Researcher: This site on the ribosomal-protein-alanine N-acetyltransferase of Sphingobacterium sets acidic helix residues beside an arginine and exposed isoleucines, so a binder must accommodate both charges while covering nonpolar surface.

The target is: MNDKNVGTKVKDISHHMLLNNVLLKYIDITDTINIHKLRTDPEVNKFMKRDLNQSLEEVQSLIEERMDTTHYFTINTRDTQQFAGTITIWRINIEKNSAELGYALLPEFQGKGLMSSAIQLVLNYAISTLKLNHIEAKTVRDNLKSRQLLEKNGFILLPDVIDENNADNVIYAYTMKQN

The starting nanobody, our first reference, is: QVQLQESGGGLVQPGGSLRLSCAASGFTFSDYLMYWVRQAPEKGLEWVSTIGIFRGRGYYKDSVKGRFTVSRDNAKNTLYLQMNSLKPEDAAQYYCAKDLRAHGGITRGPEELDYRGQGTQVTVSS

Backbone model:
């Protein structure tokens, strides 16, 4: 079903996904302070070309856009109900049934298995709900933790594929076989 | 074979109104952000407006906020731009446009859009 009223595609914004100690929910404007913290943290953004001086108002505007344009989730702990980071499926190529994965965690939540659970939840969502079968993740070659995380979660390096927009990136893919 | 066909342009006086339409075919219209871009003589292509997918909100270049309203009718595969309070600087060839990717965030650099139609001319003269 692509439309509910004139001009809009249906999206269940109350959708929650749970696995282990992770709860994913779609972002909304109540996440502004937490997402601003994530987007301005120097360690989180070490390998990114992002303006760390962006304002709360700019982040709120970004959230409002992403609510309307893509699949963007907060990662929250179930045991302590704390915001830990974000994960997204975006840049969908409908002809190829493919998309890109993006993610980030605050430093104090890294190394605890949270992102692995979040990746499994989003992969299931992409396959089961969005009907995709090929998910790519781009990460900087020197970001060894991100590369190990992807490999642990079933992504395979595409060694002959070049990111023409950023030569420092390598590309990983998760491909679901369809029979 | 993506096809985008704009219409509704014309000549208006400053302060006047026009409603542009864009008939779309060859793709699943409701899955895509749709854009209005424009090009004036001696200027590059300029982003004007985008309409979202899930909430259907309009997003606008600052100079047109409050004067222009973008909308879509997914049942008719049609994108609209209501332009009110037109100014001489709004005169341009207007195009509707589509990115190759779905659900990817708003692209404000319109030279990166993969598809656009032939356009429709908006002329504002006193």
């Amino acid at each position: 079903m692509n439309d509910k009223n004139v001009g809009t595609k249906v999206k269940d914004i109350s959708h929650h996904m749970l696995l282990n100690n992770v709860l994913l929910k779609y972002i909304d404007i109540t996440d502004t302070i937490n997402i601003h913290k994530l987007r301005t943290d120097p360690e989180v953004n070490k390998f990114m070309k992002r303006d760390l001086n962006q304002s709360l108002e700019e982040v709120q505007s970004l959230i409002e856009e992403r609510m309307d344009t893509t699949h963007y989730f907060t990662i929250n702990t179930r045991d302590t109900q704390q915001f830990a980071g974000t994960i997204t499926i975006w840049r969908i190529n409908i002809e190829k049934n493919s998309a890109e994965l993006g993610y980030a965690l605050l430093p104090e939540f890294q190394g605890k298995g949270l992102m692995s659970s979040a990746i499994q939840l989003v992969l299931n969502y992409a396959i089961s709900t969005l009907k995709l079968n090929h998910i790519e993740a781009k990460t900087v070659r020197d970001n060894l933790k991100s590369r190990q995380l992807l490999e642990k979660n079933g992504f395979i390096l595409l060694p002959d594929v070049i990111d023409e927009n950023n030569a420092d990136n390598v590309i990983y893919a998760y491909t679901m076989k369809q029979n | 074979q993506v096809q985008l066909q704009e219409s509704g342009g014309g000549l208006v006086q400053p302060g006047g109104s026009l409603r542009l339409s864009c008939a779309a075919s060859g793709f699943t219209f409701s899955d895509y952000l749709m854009y209005w871009v424009r090009q004036a003589p001696e200027k590059g292509l300029e982003w004007v407006s985008t309409i979202g997918i899930f909430r259907g909100r309009g997003y606008y270049k600052d100079s047109v906020k409050g004067r222009f309203t973008v909308s879509r009718d997914n049942a008719k595969n049609t994108l609209y731009l209501q332009m009110n309070s037109l100014k001489p600087e709004d005169a341009a060839q207007y195009y509707c446009a589509k990115d190759l990717r779905a659900h990817g965030g708003i692209t404000r650099g319109p030279e990166e859009l993969d598809y656009r139609g032939q356009g429709t001319q908006v002329t504002v003269s006193s």

Modeller: All structures and outcomes here are computed predictions, with nothing measured in an assay. Numbering is sequential along each chain, not by an antibody scheme.

Researcher: What does His103Gly do in the binder's CDR3?

Modeller: The histidine packs against target His71 and Ile92 and hydrogen-bonds with Thr70, His71 and the Arg91 backbone. The predicted effect is strongly negative. No reliable pose emerges, which suggests that the ring anchors the loop, though glycine's flexibility may also cost something.

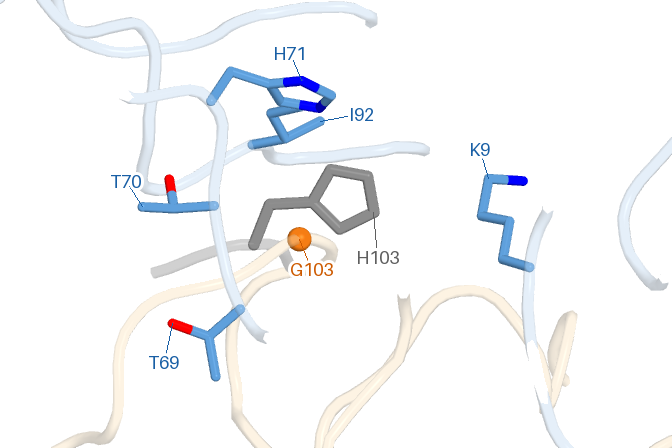
His103Gly is overlaid on the reference pose, with the old side chain gray, the new residue orange, and target Thr70, His71 and Ile92 blue. Throughout, dashed lines are the polar contacts of just the one model drawn; only those that persist from model to model count as bonds in the text.

Researcher: And Arg101Tyr, in the same loop?

Modeller: The arginine lies against target Arg91 and Asn93, hydrogen-bonding to the Arg91 backbone. Tyrosine is predicted to strengthen binding greatly and enters the reference. It touches both residues plus Ile92, although binder Asp31 and Ile53 lose their contacts with target Lys9. It probably relieves repulsion between the two arginines while supplying a broad packing surface.

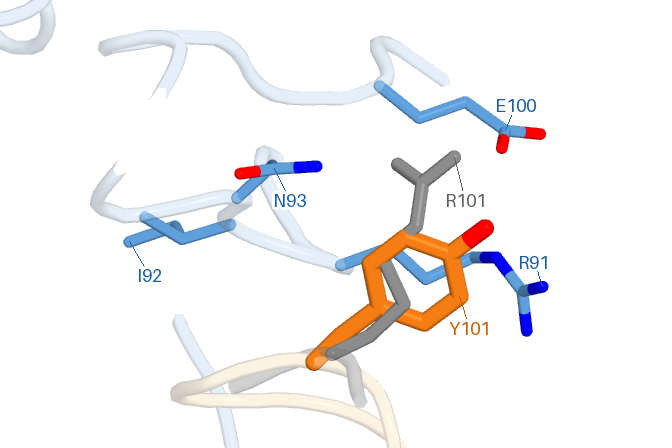
Arg101Tyr is shown with target Arg91, Ile92 and Asn93.

Researcher: What about Asp31Lys in CDR1?

Modeller: The aspartate now touches target Val6 and Ile94 and hydrogen-bonds to the Gly7 backbone. The predicted effect is negative. Lysine keeps only Ile94, and binder His103 loses hydrogen bonds to target Thr70 and His71. A positive charge may sit poorly near target Lys9.

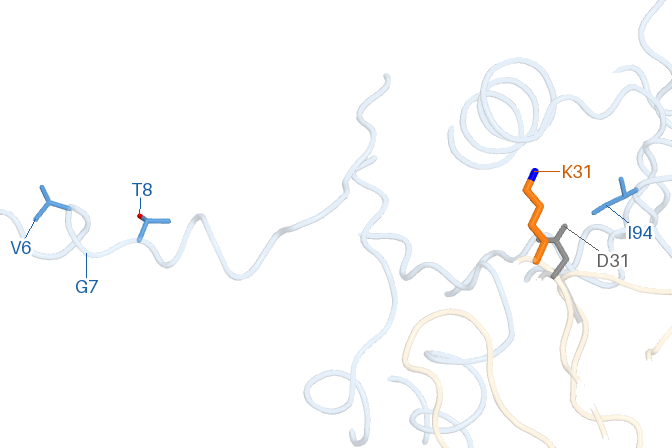
Asp31Lys appears beside target Val6, Gly7 and Ile94.

Researcher: How does Gly104Thr fare in CDR3?

Modeller: The glycine only grazes target Thr69, Thr70, Trp90 and Arg91. This change is predicted to strengthen binding and is carried forward. Threonine rests against Arg91 and makes a backbone hydrogen bond with Thr69, while binder Asp31 and Ile53 regain target Lys9. A small branched residue plausibly fills spare room and steadies the backbone.

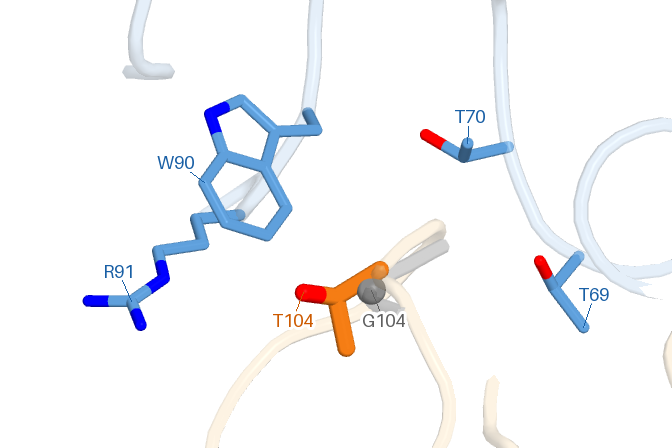
Gly104Thr is drawn among target Thr69, Thr70, Trp90 and Arg91.

Researcher: What happens with Tyr32Ser in CDR1?

Modeller: The tyrosine leans on target Ile94. Serine is predicted to weaken binding sharply. It holds no steady contact, the pose shifts, and binder framework residues Arg72 and Asp73 lose target Val6. Serine is probably too short and polar to cover the isoleucine.

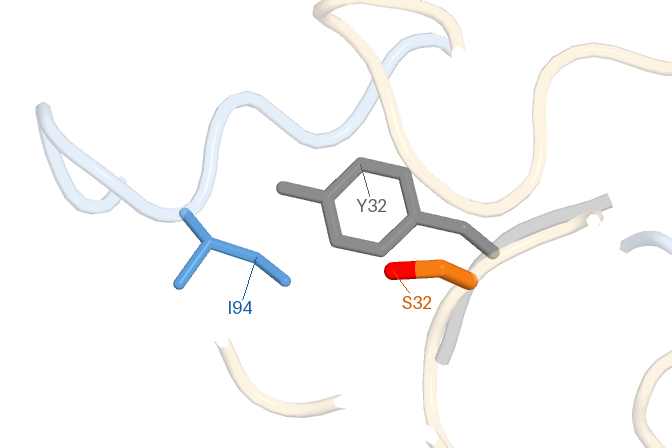
Tyr32Ser is shown next to target Ile94.

Researcher: And Phe54Glu in CDR2?

Modeller: The phenylalanine contacts target Lys9, Lys11, Asp68, Thr69 and Thr70, and its backbone hydrogen-bonds to Asp68. Here the predicted effect is strongly negative. The pose moves, and glutamate retains only the Asp68 contacts. Despite the nearby lysines, it likely suffers from losing the ring's packing and placing one carboxylate beside another.

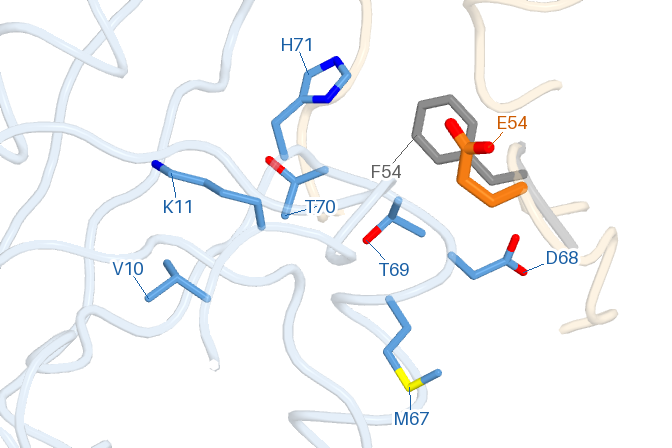
Phe54Glu appears with target Lys11, Asp68, Thr69 and Thr70.

Researcher: What does Thr104Tyr give?

Modeller: The threonine has its backbone bond to target Thr69 and its packing against Arg91. Tyrosine is predicted to weaken binding greatly. It still meets Arg91, but the backbone bond disappears. Since glycine also lacks that bond, threonine's advantage may lie in the loop shape it supports more than in bulk.

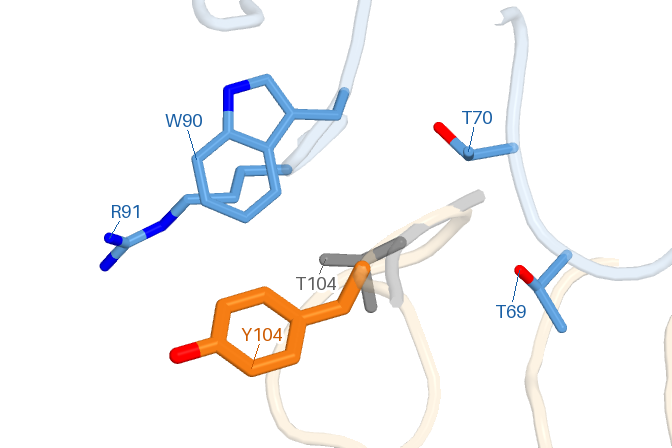
Thr104Tyr is shown among target Thr69, Thr70, Trp90 and Arg91.

Researcher: How about Ala102Trp, nearby in CDR3?

Modeller: The alanine nestles against target Ile92 and Ile94, pairing its backbone with that of Ile92. The predicted effect is negative and large. The complex has no dependable pose, probably because an indole cannot fit where the two backbones approach so closely.

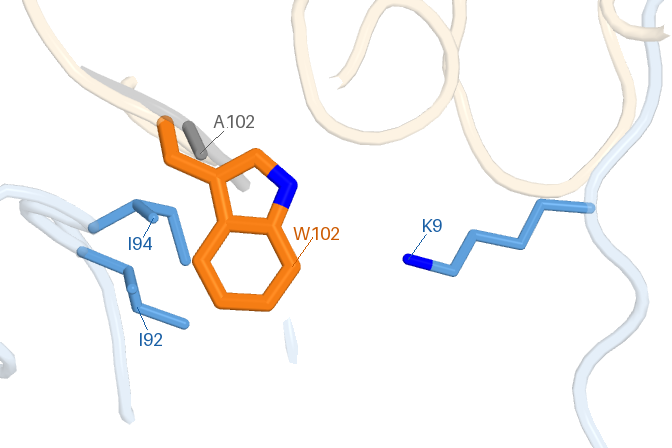
Ala102Trp is drawn with target Lys9, Ile92 and Ile94.

Researcher: What follows from Tyr59Arg in CDR2?

Modeller: The tyrosine packs against target Glu65 and Asp68 and hydrogen-bonds to Asp68. Arginine is predicted to weaken binding severely, leaving no trustworthy pose to inspect. Charge complementary to those acids apparently cannot replace the fit of the ring and its hydroxyl.

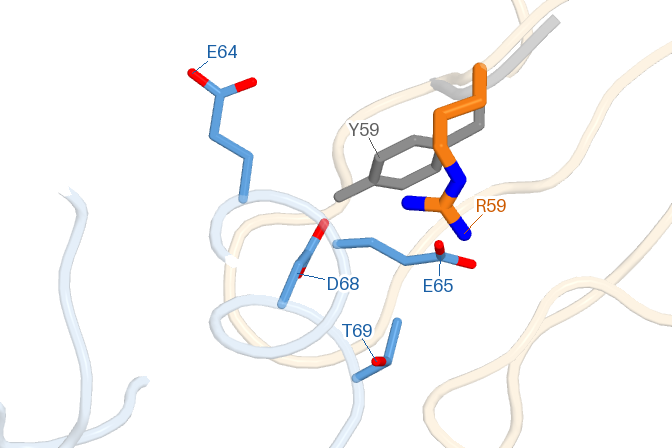
Tyr59Arg appears beside target Glu64, Glu65, Asp68 and Thr69.

Researcher: And Leu33Phe in CDR1?

Modeller: The leucine sits against target Thr69. This round's predicted effect is strongly negative. The binder cannot be placed with confidence, so the cause is uncertain, but a larger, rigid ring may crowd the space beside the threonine.

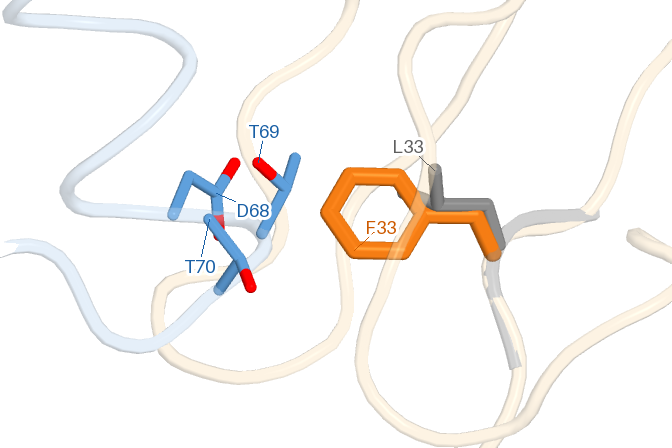
Leu33Phe is overlaid on the reference pose near target Asp68, Thr69 and Thr70.

Researcher: What does Gly56Gln do in CDR2?

Modeller: The glycine's backbone hydrogen-bonds to target Asn5 and Asp68. Glutamine is predicted to weaken binding greatly. Only the Asp68 bond survives, and binder Ile53 and Phe54 lose target Lys9. The loop may need a backbone conformation that glycine adopts more easily than other residues.

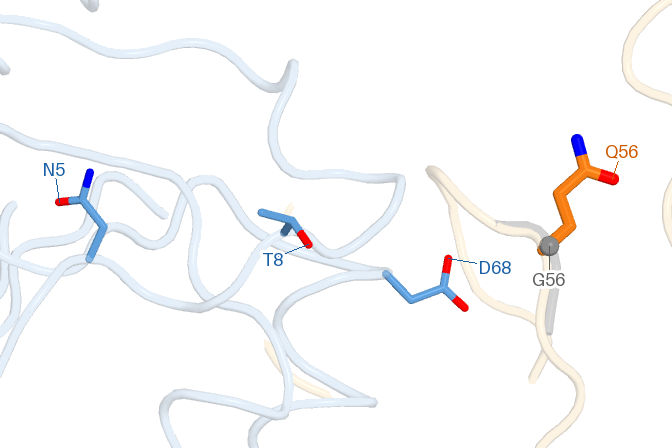
Gly56Gln is shown with target Asn5, Thr8 and Asp68.

Researcher: How does Tyr101Val compare with the reference?

Modeller: There the tyrosine covers target Arg91 and Ile92. The predicted effect of valine is strongly negative. It reaches only Arg91. Being uncharged therefore seems insufficient at this position: tyrosine also extends to Ile92, which neither valine nor arginine does.

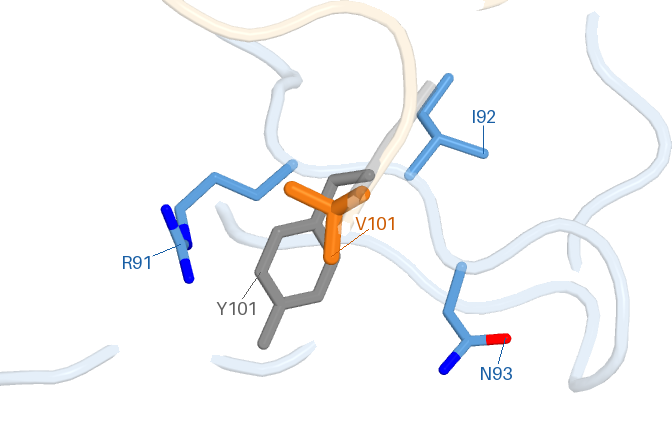
Tyr101Val appears with target Arg91, Ile92 and Asn93.

Researcher: What about Ile106Pro in CDR3?

Modeller: The isoleucine rests on target Glu65. Proline is predicted to weaken binding by a wide margin. It touches Glu65 and Thr69, but elsewhere binder Tyr59 loses packing against target Asp68, and backbone bonds to target Asn5 and Val6 disappear. Its own contacts do not explain the loss, though its constrained backbone may disturb the wider fit.

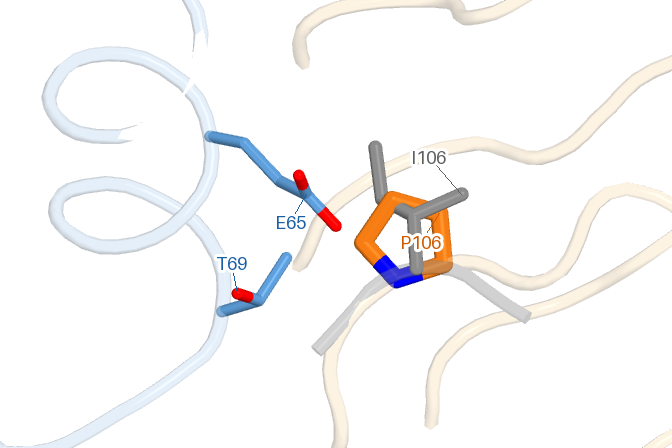
Ile106Pro is drawn beside target Glu65 and Thr69.

Researcher: And Asp99Ser, near the start of CDR3?

Modeller: The aspartate has no persistent contact with the target. The predicted effect is positive, so this variant becomes the reference. Serine makes no steady contact either, but binder Glu112 gains a salt bridge to target Arg91, while binder Phe54 and Ile106 gain target His71 and Thr69, respectively. Binder Asp31 and Ile53 lose bonds to target Lys9. The benefit appears indirect, perhaps through how CDR3 settles.

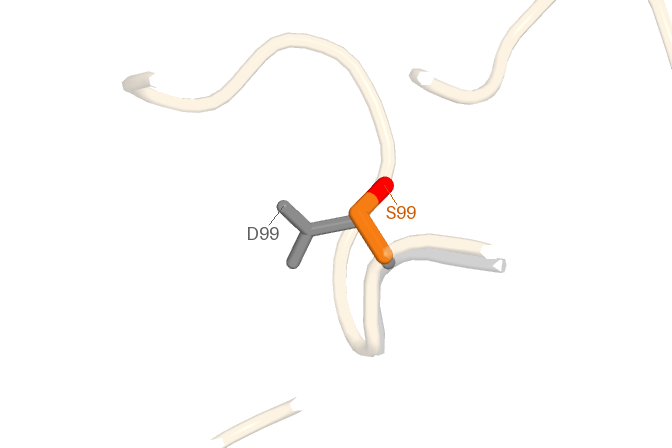
Asp99Ser is shown with no target residue close enough to draw.

Researcher: What comes of Tyr32Leu?

Modeller: The tyrosine still packs against target Ile94. Leucine is predicted to weaken binding. It scarcely reaches Ile94, and binder Asp31 loses its contact there too. Taken with serine, this suggests that the position needs the ring's reach, which hydrophobicity alone does not supply.

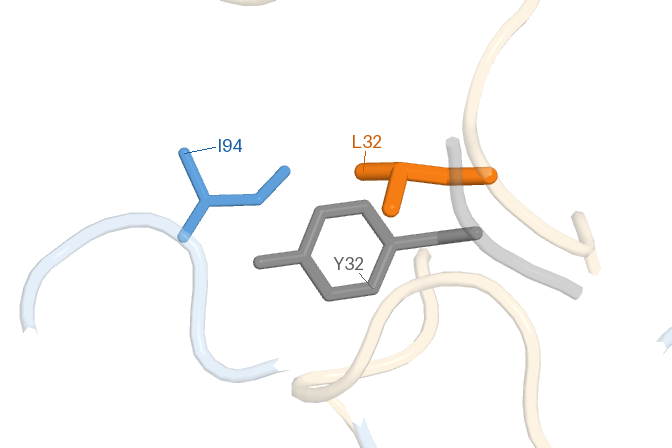
Tyr32Leu appears next to target Ile94.

Researcher: How does Gly105Glu fare in CDR3?

Modeller: The glycine lightly brushes target Arg66, Thr69, Thr70 and Trp90. The predicted effect is about neutral, and the reference keeps glycine. Glutamate forms a salt bridge with Arg66 and lies against Trp90, but the bridge from binder Glu112 to target Arg91 is lost. The gains and the loss may cancel.

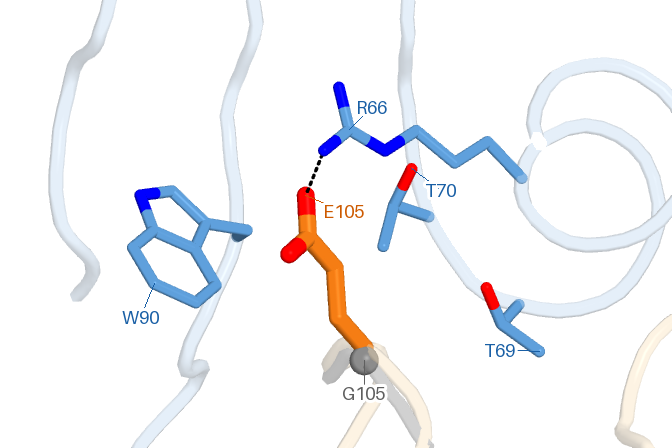
Gly105Glu is shown among target Arg66, Thr69, Thr70 and Trp90.

Researcher: And Ala102Leu?

Modeller: The alanine still touches target Ile92 and Ile94, with its backbone bond to Ile92. Leucine is predicted to weaken binding greatly. It keeps those contacts and adds a backbone bond to target Arg91, yet binder Asp31 and Tyr32 lose target Ile94, and binder Thr104 loses its backbone pairing with target Thr69. As with tryptophan, bulk is the likely problem, here displacing neighbouring contacts.

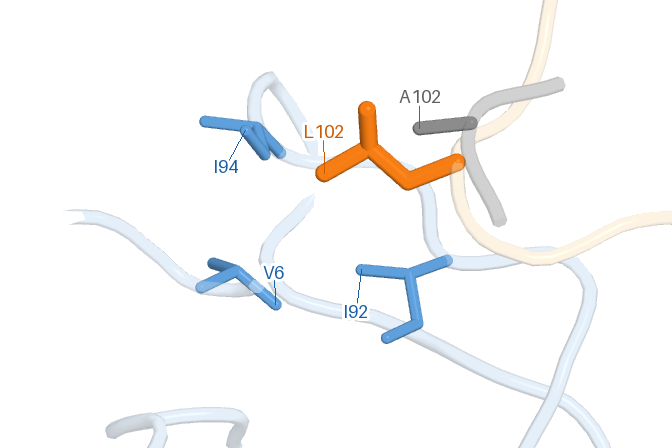
Ala102Leu is drawn with target Val6, Ile92 and Ile94.

Researcher: Which design ranks highest overall?

Modeller: The variant carrying Asp99Ser/Arg101Tyr/Gly104Thr. Together these changes are predicted to strengthen binding greatly over the start, and the interface is modelled with confidence.

Its sequence is: QVQLQESGGGLVQPGGSLRLSCAASGFTFSDYLMYWVRQAPEKGLEWVSTIGIFRGRGYYKDSVKGRFTVSRDNAKNTLYLQMNSLKPEDAAQYYCAKSLYAHTGITRGPEELDYRGQGTQVTVSS

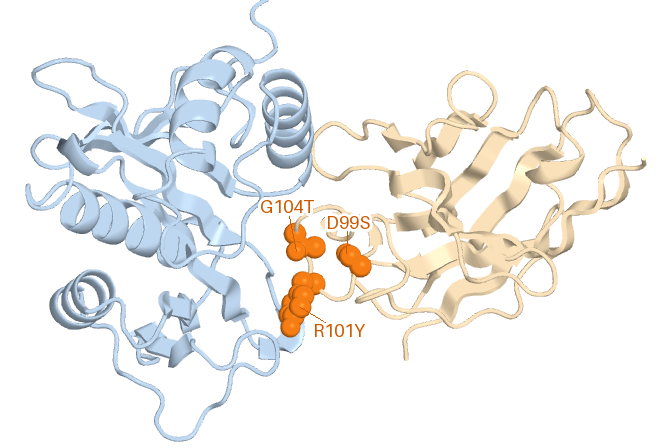
The whole final complex shows the target in pale blue and the binder in pale orange, with side chains that differ from the start as orange spheres.

Researcher: What does this target want from a binder?

Modeller: Along target Arg91 to Ile94, the predictions favor a closely fitted CDR3: an uncharged aromatic at binder position 101, a small alanine at 102, histidine at 103 reaching target His71, and a compact threonine at 104 pairing with target Thr69. In CDR1, they favor tyrosine at 32 over target Ile94 and leucine at 33 against target Thr69.

Around target Asp68, they favor hydrogen bonds from the CDR2 backbone, with the rings of binder Phe54 and Tyr59 alongside and glycine at 56. Serine is preferred to aspartate at binder position 99, apparently indirectly. Binder Arg57, Arg108 and Glu112 form modelled salt bridges with target Glu64, Glu65 and Arg91, respectively, though no round changes those residues.

On the binder, the predictions disfavor positive charge at 31, 59 or 101, an acid at 54, extra bulk at 33, 102 or 104, proline at 106, and removal of the interface rings. An added contact is best judged together with whatever it costs elsewhere in the interface.